Shaping a nanobody for a GCN5-related N-acetyltransferase

How does a binder grip a surface that mixes nonpolar rings, charged side chains and exposed backbone? Covering nonpolar atoms is generally favorable, but polar groups stripped of water need new partners. This patch of loops and strands on the GCN5-related N-acetyltransferase of Ferrimonas balearica poses both problems at once.

Target sequence: MNGISAHWLSPVQAPLASRFYAAEGQKERARRDERIAVLRDADGTIIAAARLSPRGDAWLLRALQVARHCQGQGLARQLMQFVLSQPQPLWCFSLPHLQPFYRSLGFVVPDAAGVPAAIADPFAAYCRTQPLVILYAPGAD

Starting nanobody (VHH) sequence: QLQLVESGGGLVQAGGSMRLSCAASRNIDNDVVGWHRQAPGKQRELVAKIFRRFTFYADSVKGRFTISRDNTKNTVYLQMNSLKVEDTAVYYCAAYDISEPKKYWGQGTQVTVSS

Predicted structure:
């Protein structure tokens, strides 16, 4: 037992995730209309976070981050397994070299016709700076 | 608190069709709603689920079953075509609120497919 636990933050707790991202050098800010999943260590310190952002009728995974001093220990997988244990369907934009990671968690490449505009439009904007692929997970049973 | 009431089950011949309904006591737009089934001696399994316009189907029912909803009636439907004896089960409606995680179950409706 490593003392690591997974939690959904309440909307009023969103600033806790924003402080974590800032401490990791990221400009990410968690919003009250998002679902925010975290890992806490035995002391209660947030050591990983992910944002699920609403986009029209869909939810988009954003800002999956593990604290630098905790990287290489499978914590990103652990947090995503917690997120995907919910029946909520989830989209993500993956760097190509990370596609095997997401596919091992159950994400698939969607049919192009099945990608809603609320996902496709921001994807085009993100792709201006780096190559990405759209992936989709249907969520747990 | 959410109440779910299934209806539409019964006896049907193999190759036939049947539509199940799941009436919810409140708006379910922000819920993941699913149909699960449990055959005698088997574990309960997901059949299909819907969240807004997104659907998912178990492999065993793809192409034969269609899940849909009518938000004006707070109702989710399961259209079952080309029914097989293996589809015989108690069918349960379940709803999961994505903003305050809690899962609700209906009481179930029996579907019996005769050869």

All structures and outcomes here are computed predictions, with no experiment behind them. Residues are numbered sequentially along each chain, not by an antibody scheme. Each step mutates the parent sequence, meaning the best design so far, and is compared with it. Mutations are always in the binder.

1. Q: Is there any binding benefit from V32L with K49I? A: None; the pair is a large predicted liability. In the parent sequence, V32 in CDR1 rests against target P87, while K49 in CDR2 hydrogen-bonds to the backbone of target P87, P138, G139 and A140. The variant cannot be placed reliably. Isoleucine's inability to make those bonds is a plausible cause, but the bulkier leucine may share the blame.

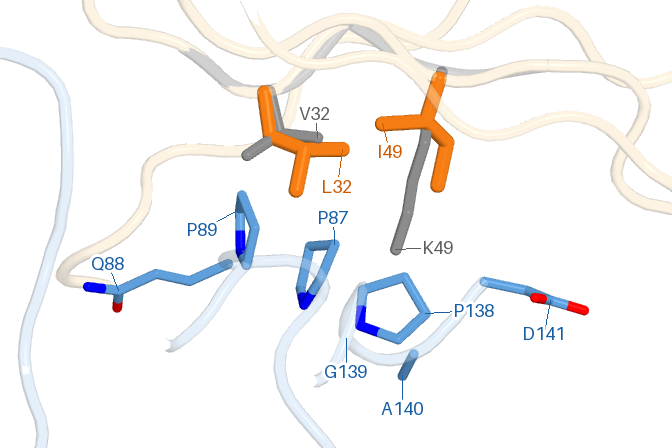
V32L and K49I are overlaid on the parent pose near target P87 and P138 to D141, with old side chains gray, new ones orange and target residues blue. These views use one predicted model apiece and draw its polar contacts as dashes; the text follows the consensus of the predictions, so the two can differ.

2. Q: Is Y96F with P101D beneficial, detrimental or neutral? A: Beneficial, by prediction, and both CDR3 mutations carry forward. F96 gives up tyrosine's hydrogen bond to target Q86 but still lies against Q86 and P87. Binder P101 only grazes target R35 and Q86, whereas D101 hydrogen-bonds to Q86. The polar role seems to pass between the two positions, though contacts elsewhere shift too and neither mutation can take sole credit.

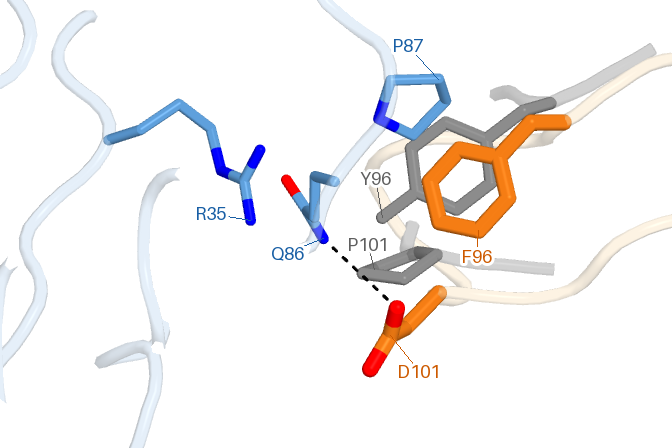
Y96F and P101D are shown with target R35, Q86 and P87.

3. Q: In what direction, if any, does F51Y move binding? A: Upward in the prediction, so it joins the parent sequence. F51 in CDR2 sits against target W59 and P89. Tyrosine keeps both contacts, adds one with target Q88 and hydrogen-bonds to W59. Its hydroxyl apparently supplies a polar partner without sacrificing the ring's fit.

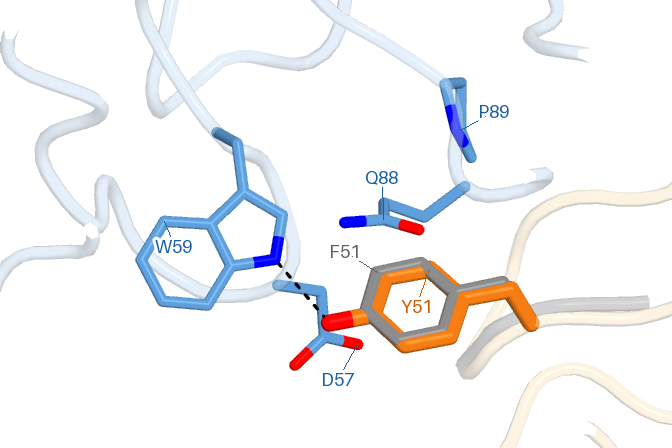
F51Y is shown with target W59, Q88 and P89.

4. Q: Where does R52A with D101T land relative to the parent sequence? A: Far below it in predicted binding. In CDR2, A52 still touches target D57 but loses arginine's hydrogen bond to its backbone. T101 bonds to target R35 instead of Q86, and binder Y51 trades contact with target Q88 for D57. Two charges disappear together, so the cost cannot be assigned to either.

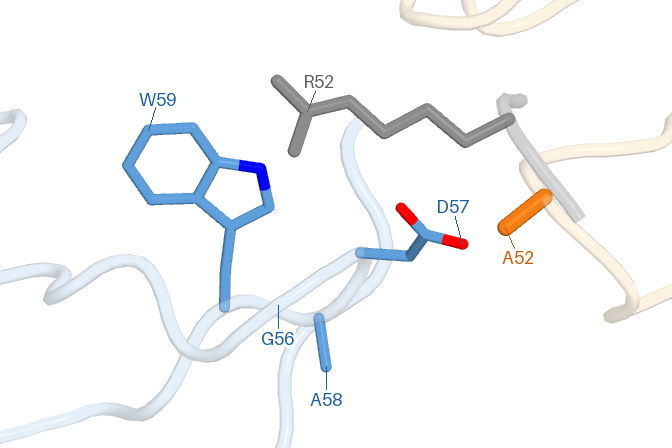
R52A is shown with target G56 to W59.

5. Q: Does K49M bring any binding benefit? A: None; it is a severe predicted liability, and no dependable pose emerges. Methionine roughly matches lysine's length but lacks the charged amino group that can donate hydrogen bonds to backbone carbonyls. This single mutation suggests that the bonds to target P87, P138, G139 and A140 matter more than filling the space.

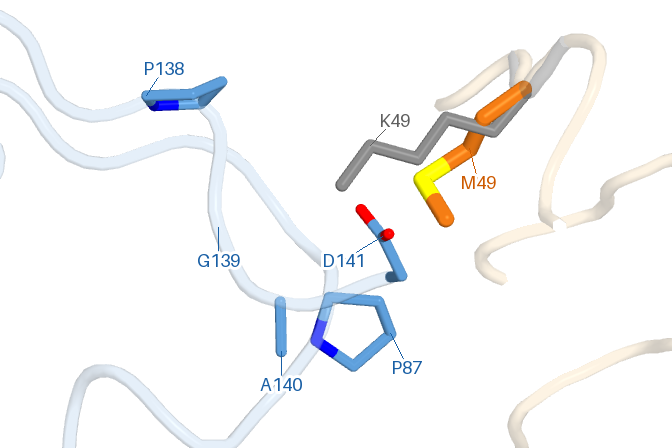
K49M is overlaid on the parent pose near target P87 and P138 to D141.

6. Q: Which label fits K49Y with Y51M: beneficial, detrimental or neutral? A: Strongly detrimental, as modelled. The pair removes both the lysine that bonds to the target backbone and the ring that meets target W59. The variant's placement is too uncertain to read new contacts, though step 5 suggests that losing lysine could suffice.

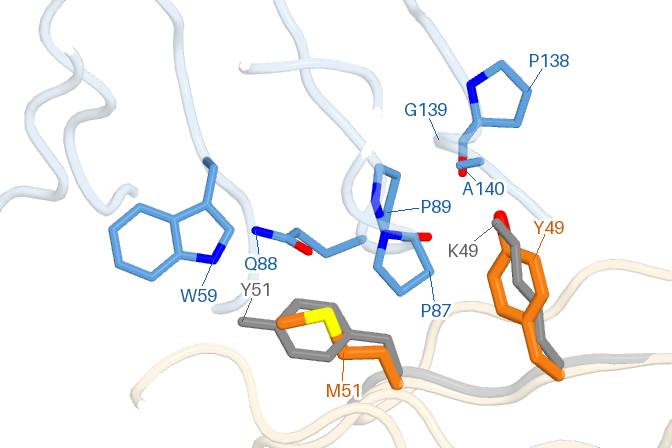
K49Y and Y51M are overlaid on the parent pose near target W59, P87 and P138.

7. Q: Which way, if any, does Y51N move binding? A: Sharply downward in the prediction, leaving no trustworthy pose. Asparagine can form hydrogen bonds, but it is probably too short to replace tyrosine's broad contact with target W59, Q88 and P89. Polarity alone seems insufficient here.

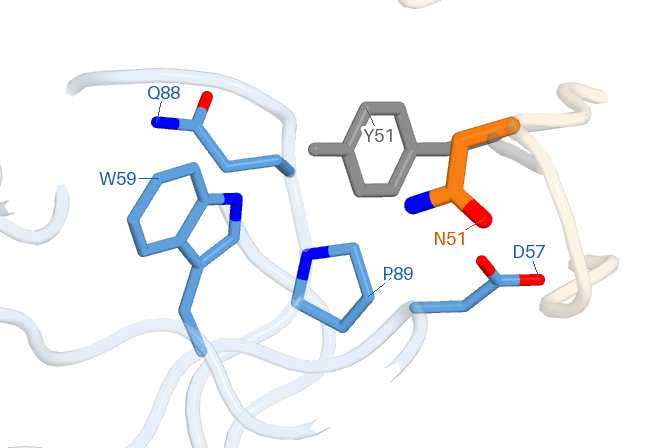
Y51N is overlaid on the parent pose near target W59, Q88 and P89.

8. Q: Where does R52K stand against the parent sequence? A: On par in predicted binding, so R52 stays. Lysine keeps the contact with target D57 but not the backbone hydrogen bond. That bond therefore looks dispensable, at least while a long, positive side chain remains beside the acidic residue.

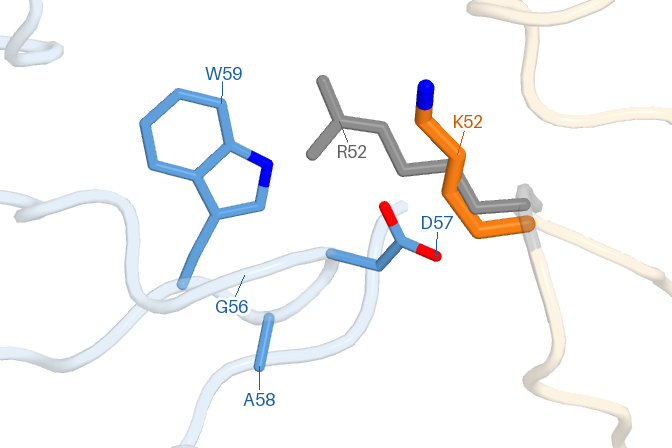
R52K is shown with target G56 to W59.

9. Q: Is any binding gained with F54T? A: No, a large loss is predicted. F54 in CDR2 spans target D57, A58, P89 and P116, while threonine reaches only P89 and Y136. Binder R52 and I98 also lose their hydrogen bonds to target D57 and R35, respectively, suggesting that the large ring helps seat the wider interface.

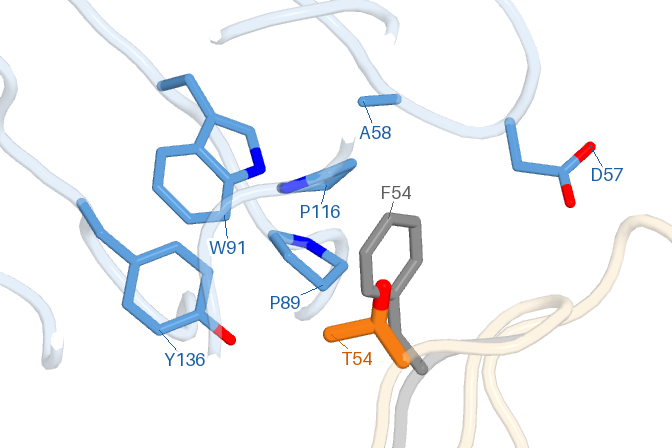
F54T is shown with target D57, A58, P89, P116 and Y136.

10. Q: Is F96P best called beneficial, detrimental or neutral? A: Detrimental, by a wide computed margin. The aromatic face covering target Q86 and P87 is gone, and the variant has no reliable placement. Proline also constrains the backbone, which might distort the base of CDR3.

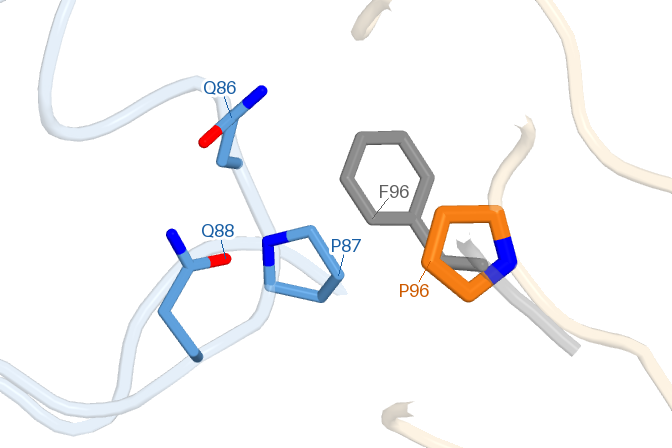
F96P is overlaid on the parent pose near target Q86, P87 and Q88.

11. Q: In what direction, if any, does R52N with F96Y shift binding? A: Steeply downward, as predicted. N52 keeps the hydrogen bond to the target D57 backbone, and Y96 adds bonds to target R35 and Q86. However, binder Y51 loses contact with target Q88, and binder F54 with target P89. Looser packing or the missing positive charge may be responsible, but neither mutation is isolated. Extra hydrogen bonds do not guarantee a better design.

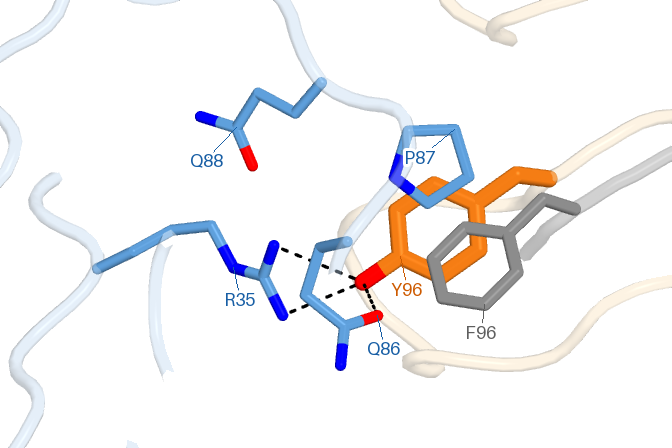
F96Y is shown with target R35, Q86 and P87.

12. Q: Where does V32Q land relative to the parent sequence? A: Far below it by prediction, with no credible pose. Valine fits against target P87 and Q88. Glutamine is longer and polar, so it may crowd a spot suited to a compact side chain, a reading also consistent with leucine in step 1.

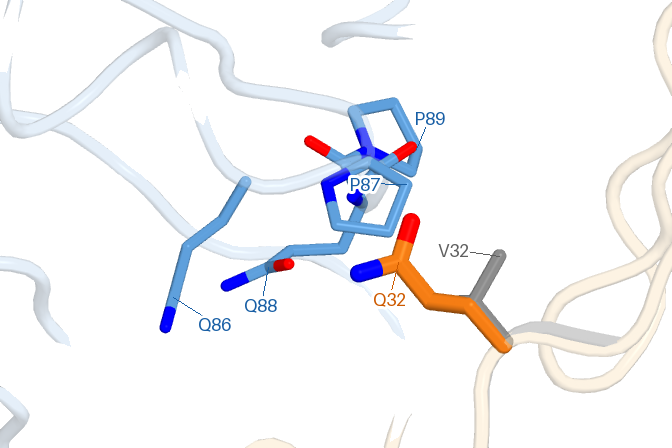
V32Q is overlaid on the parent pose near target Q86 to P89.

13. Q: Is there any binding benefit from F96L? A: None; it is a major modelled liability, and the binding geometry becomes uncertain. Leucine preserves hydrophobic character, so the contact with target Q86 and P87 probably depends on phenylalanine's flat ring. Aromatic faces often pair well with proline.

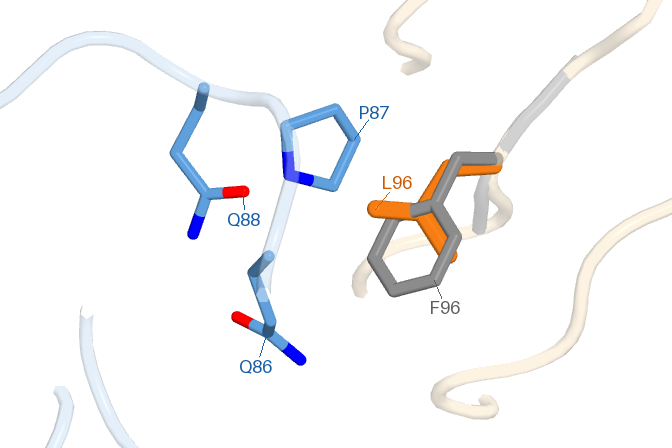
F96L is overlaid on the parent pose near target Q86, P87 and Q88.

14. Q: Is R52W with F54I beneficial, detrimental or neutral? A: Heavily detrimental in the prediction. The pair removes a positive charge beside target D57 and the ring that reaches target A58, P89 and P116. Either loss could matter, and there is no dependable pose to show what the replacements do.

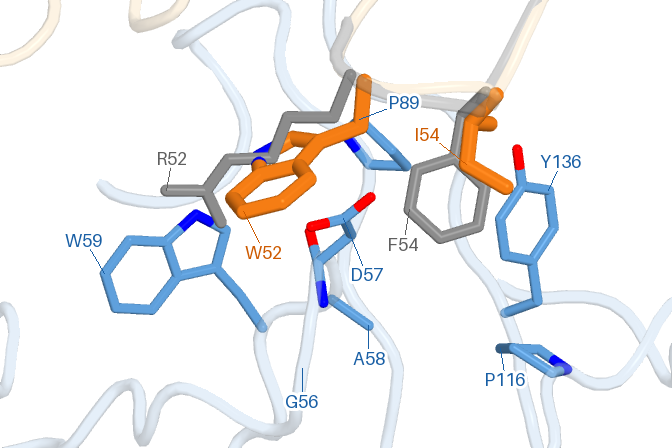
R52W and F54I are overlaid on the parent pose near target D57, A58, P89 and P116.

15. Q: Which way, if any, does F96S move binding? A: Far downward, as computed. Serine still touches target P87 but loses phenylalanine's contact with Q86. It is presumably too small to cover both, which strengthens the case for an aromatic ring.

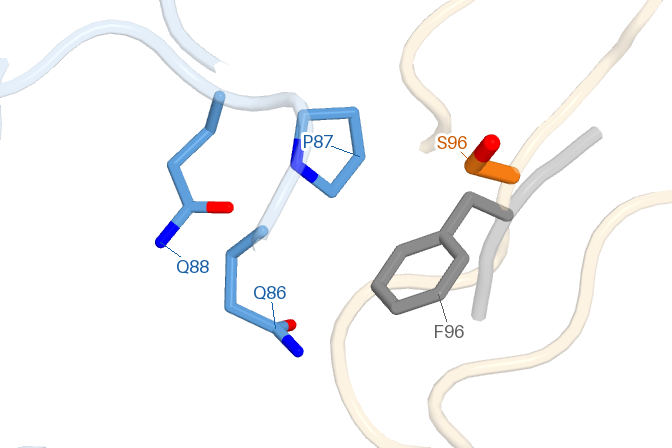
F96S is shown with target Q86, P87 and Q88.

16. Q: Where does F56L rank against the parent sequence? A: Level with it in predicted binding, so F56 stays. Both side chains at this CDR2 position lean on target P138. Here a nonpolar contact appears to be enough, with or without a ring.

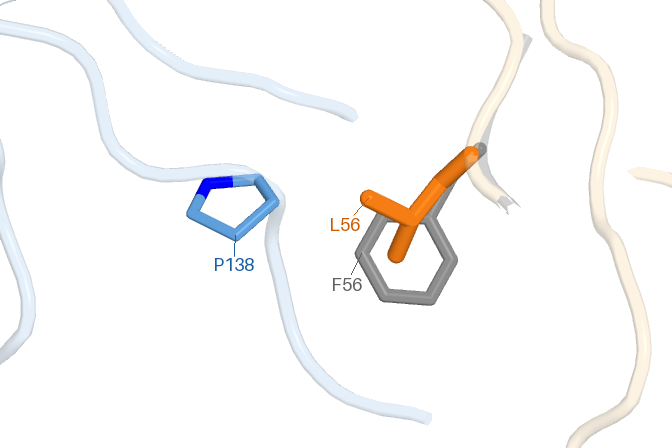
F56L is shown with target P138.

17. Q: Does K103R offer any binding benefit? A: Yes, a predicted benefit, and it is kept. K103 in CDR3 only brushes target D141, and arginine lightly touches both D141 and P87. Its broader charged group might suit the nearby acid, but such faint contacts do not explain the gain.

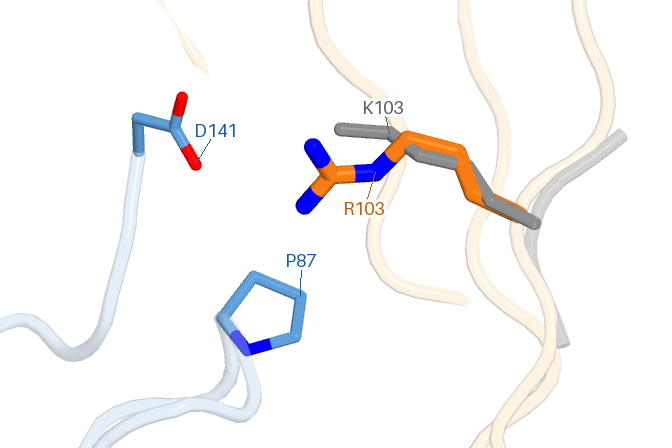
K103R is shown with target P87 and D141.

The best design overall carries F51Y, Y96F, P101D and K103R, and its predicted binding is far better than the start's, with a confidently modelled interface.

Final sequence: QLQLVESGGGLVQAGGSMRLSCAASRNIDNDVVGWHRQAPGKQRELVAKIYRRFTFYADSVKGRFTISRDNTKNTVYLQMNSLKVEDTAVYYCAAFDISEDKRYWGQGTQVTVSS

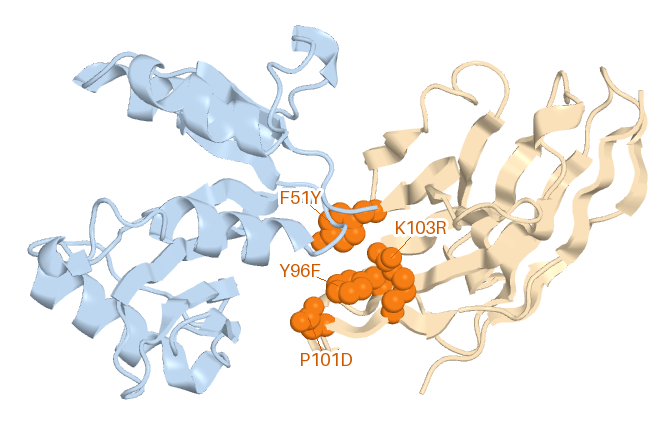
The whole final complex shows the target in pale blue, the binder in pale orange and the side chains that differ from the start as orange spheres.

What does this target want from a binder? The predictions favor lysine at binder position 49, bonding to the backbone of target P87 and P138 to A140. They also favor three aromatic side chains: Y51 against target W59 and P89, F54 against target P89 and P116, and F96 over target Q86 and P87. A compact valine suits position 32.

Around that core, the favored binder has arginine or lysine at 52, phenylalanine or leucine at 56, and arginine at 103. Aspartate at 101 bonds to target Q86, though it is never tested alone. Binder L46 and I98 also make contact but are never varied. The predictions argue against replacing K49 with a nonpolar residue, enlarging V32, giving up the rings at 51, 54 or 96, or adding hydrogen bonds at the expense of packing.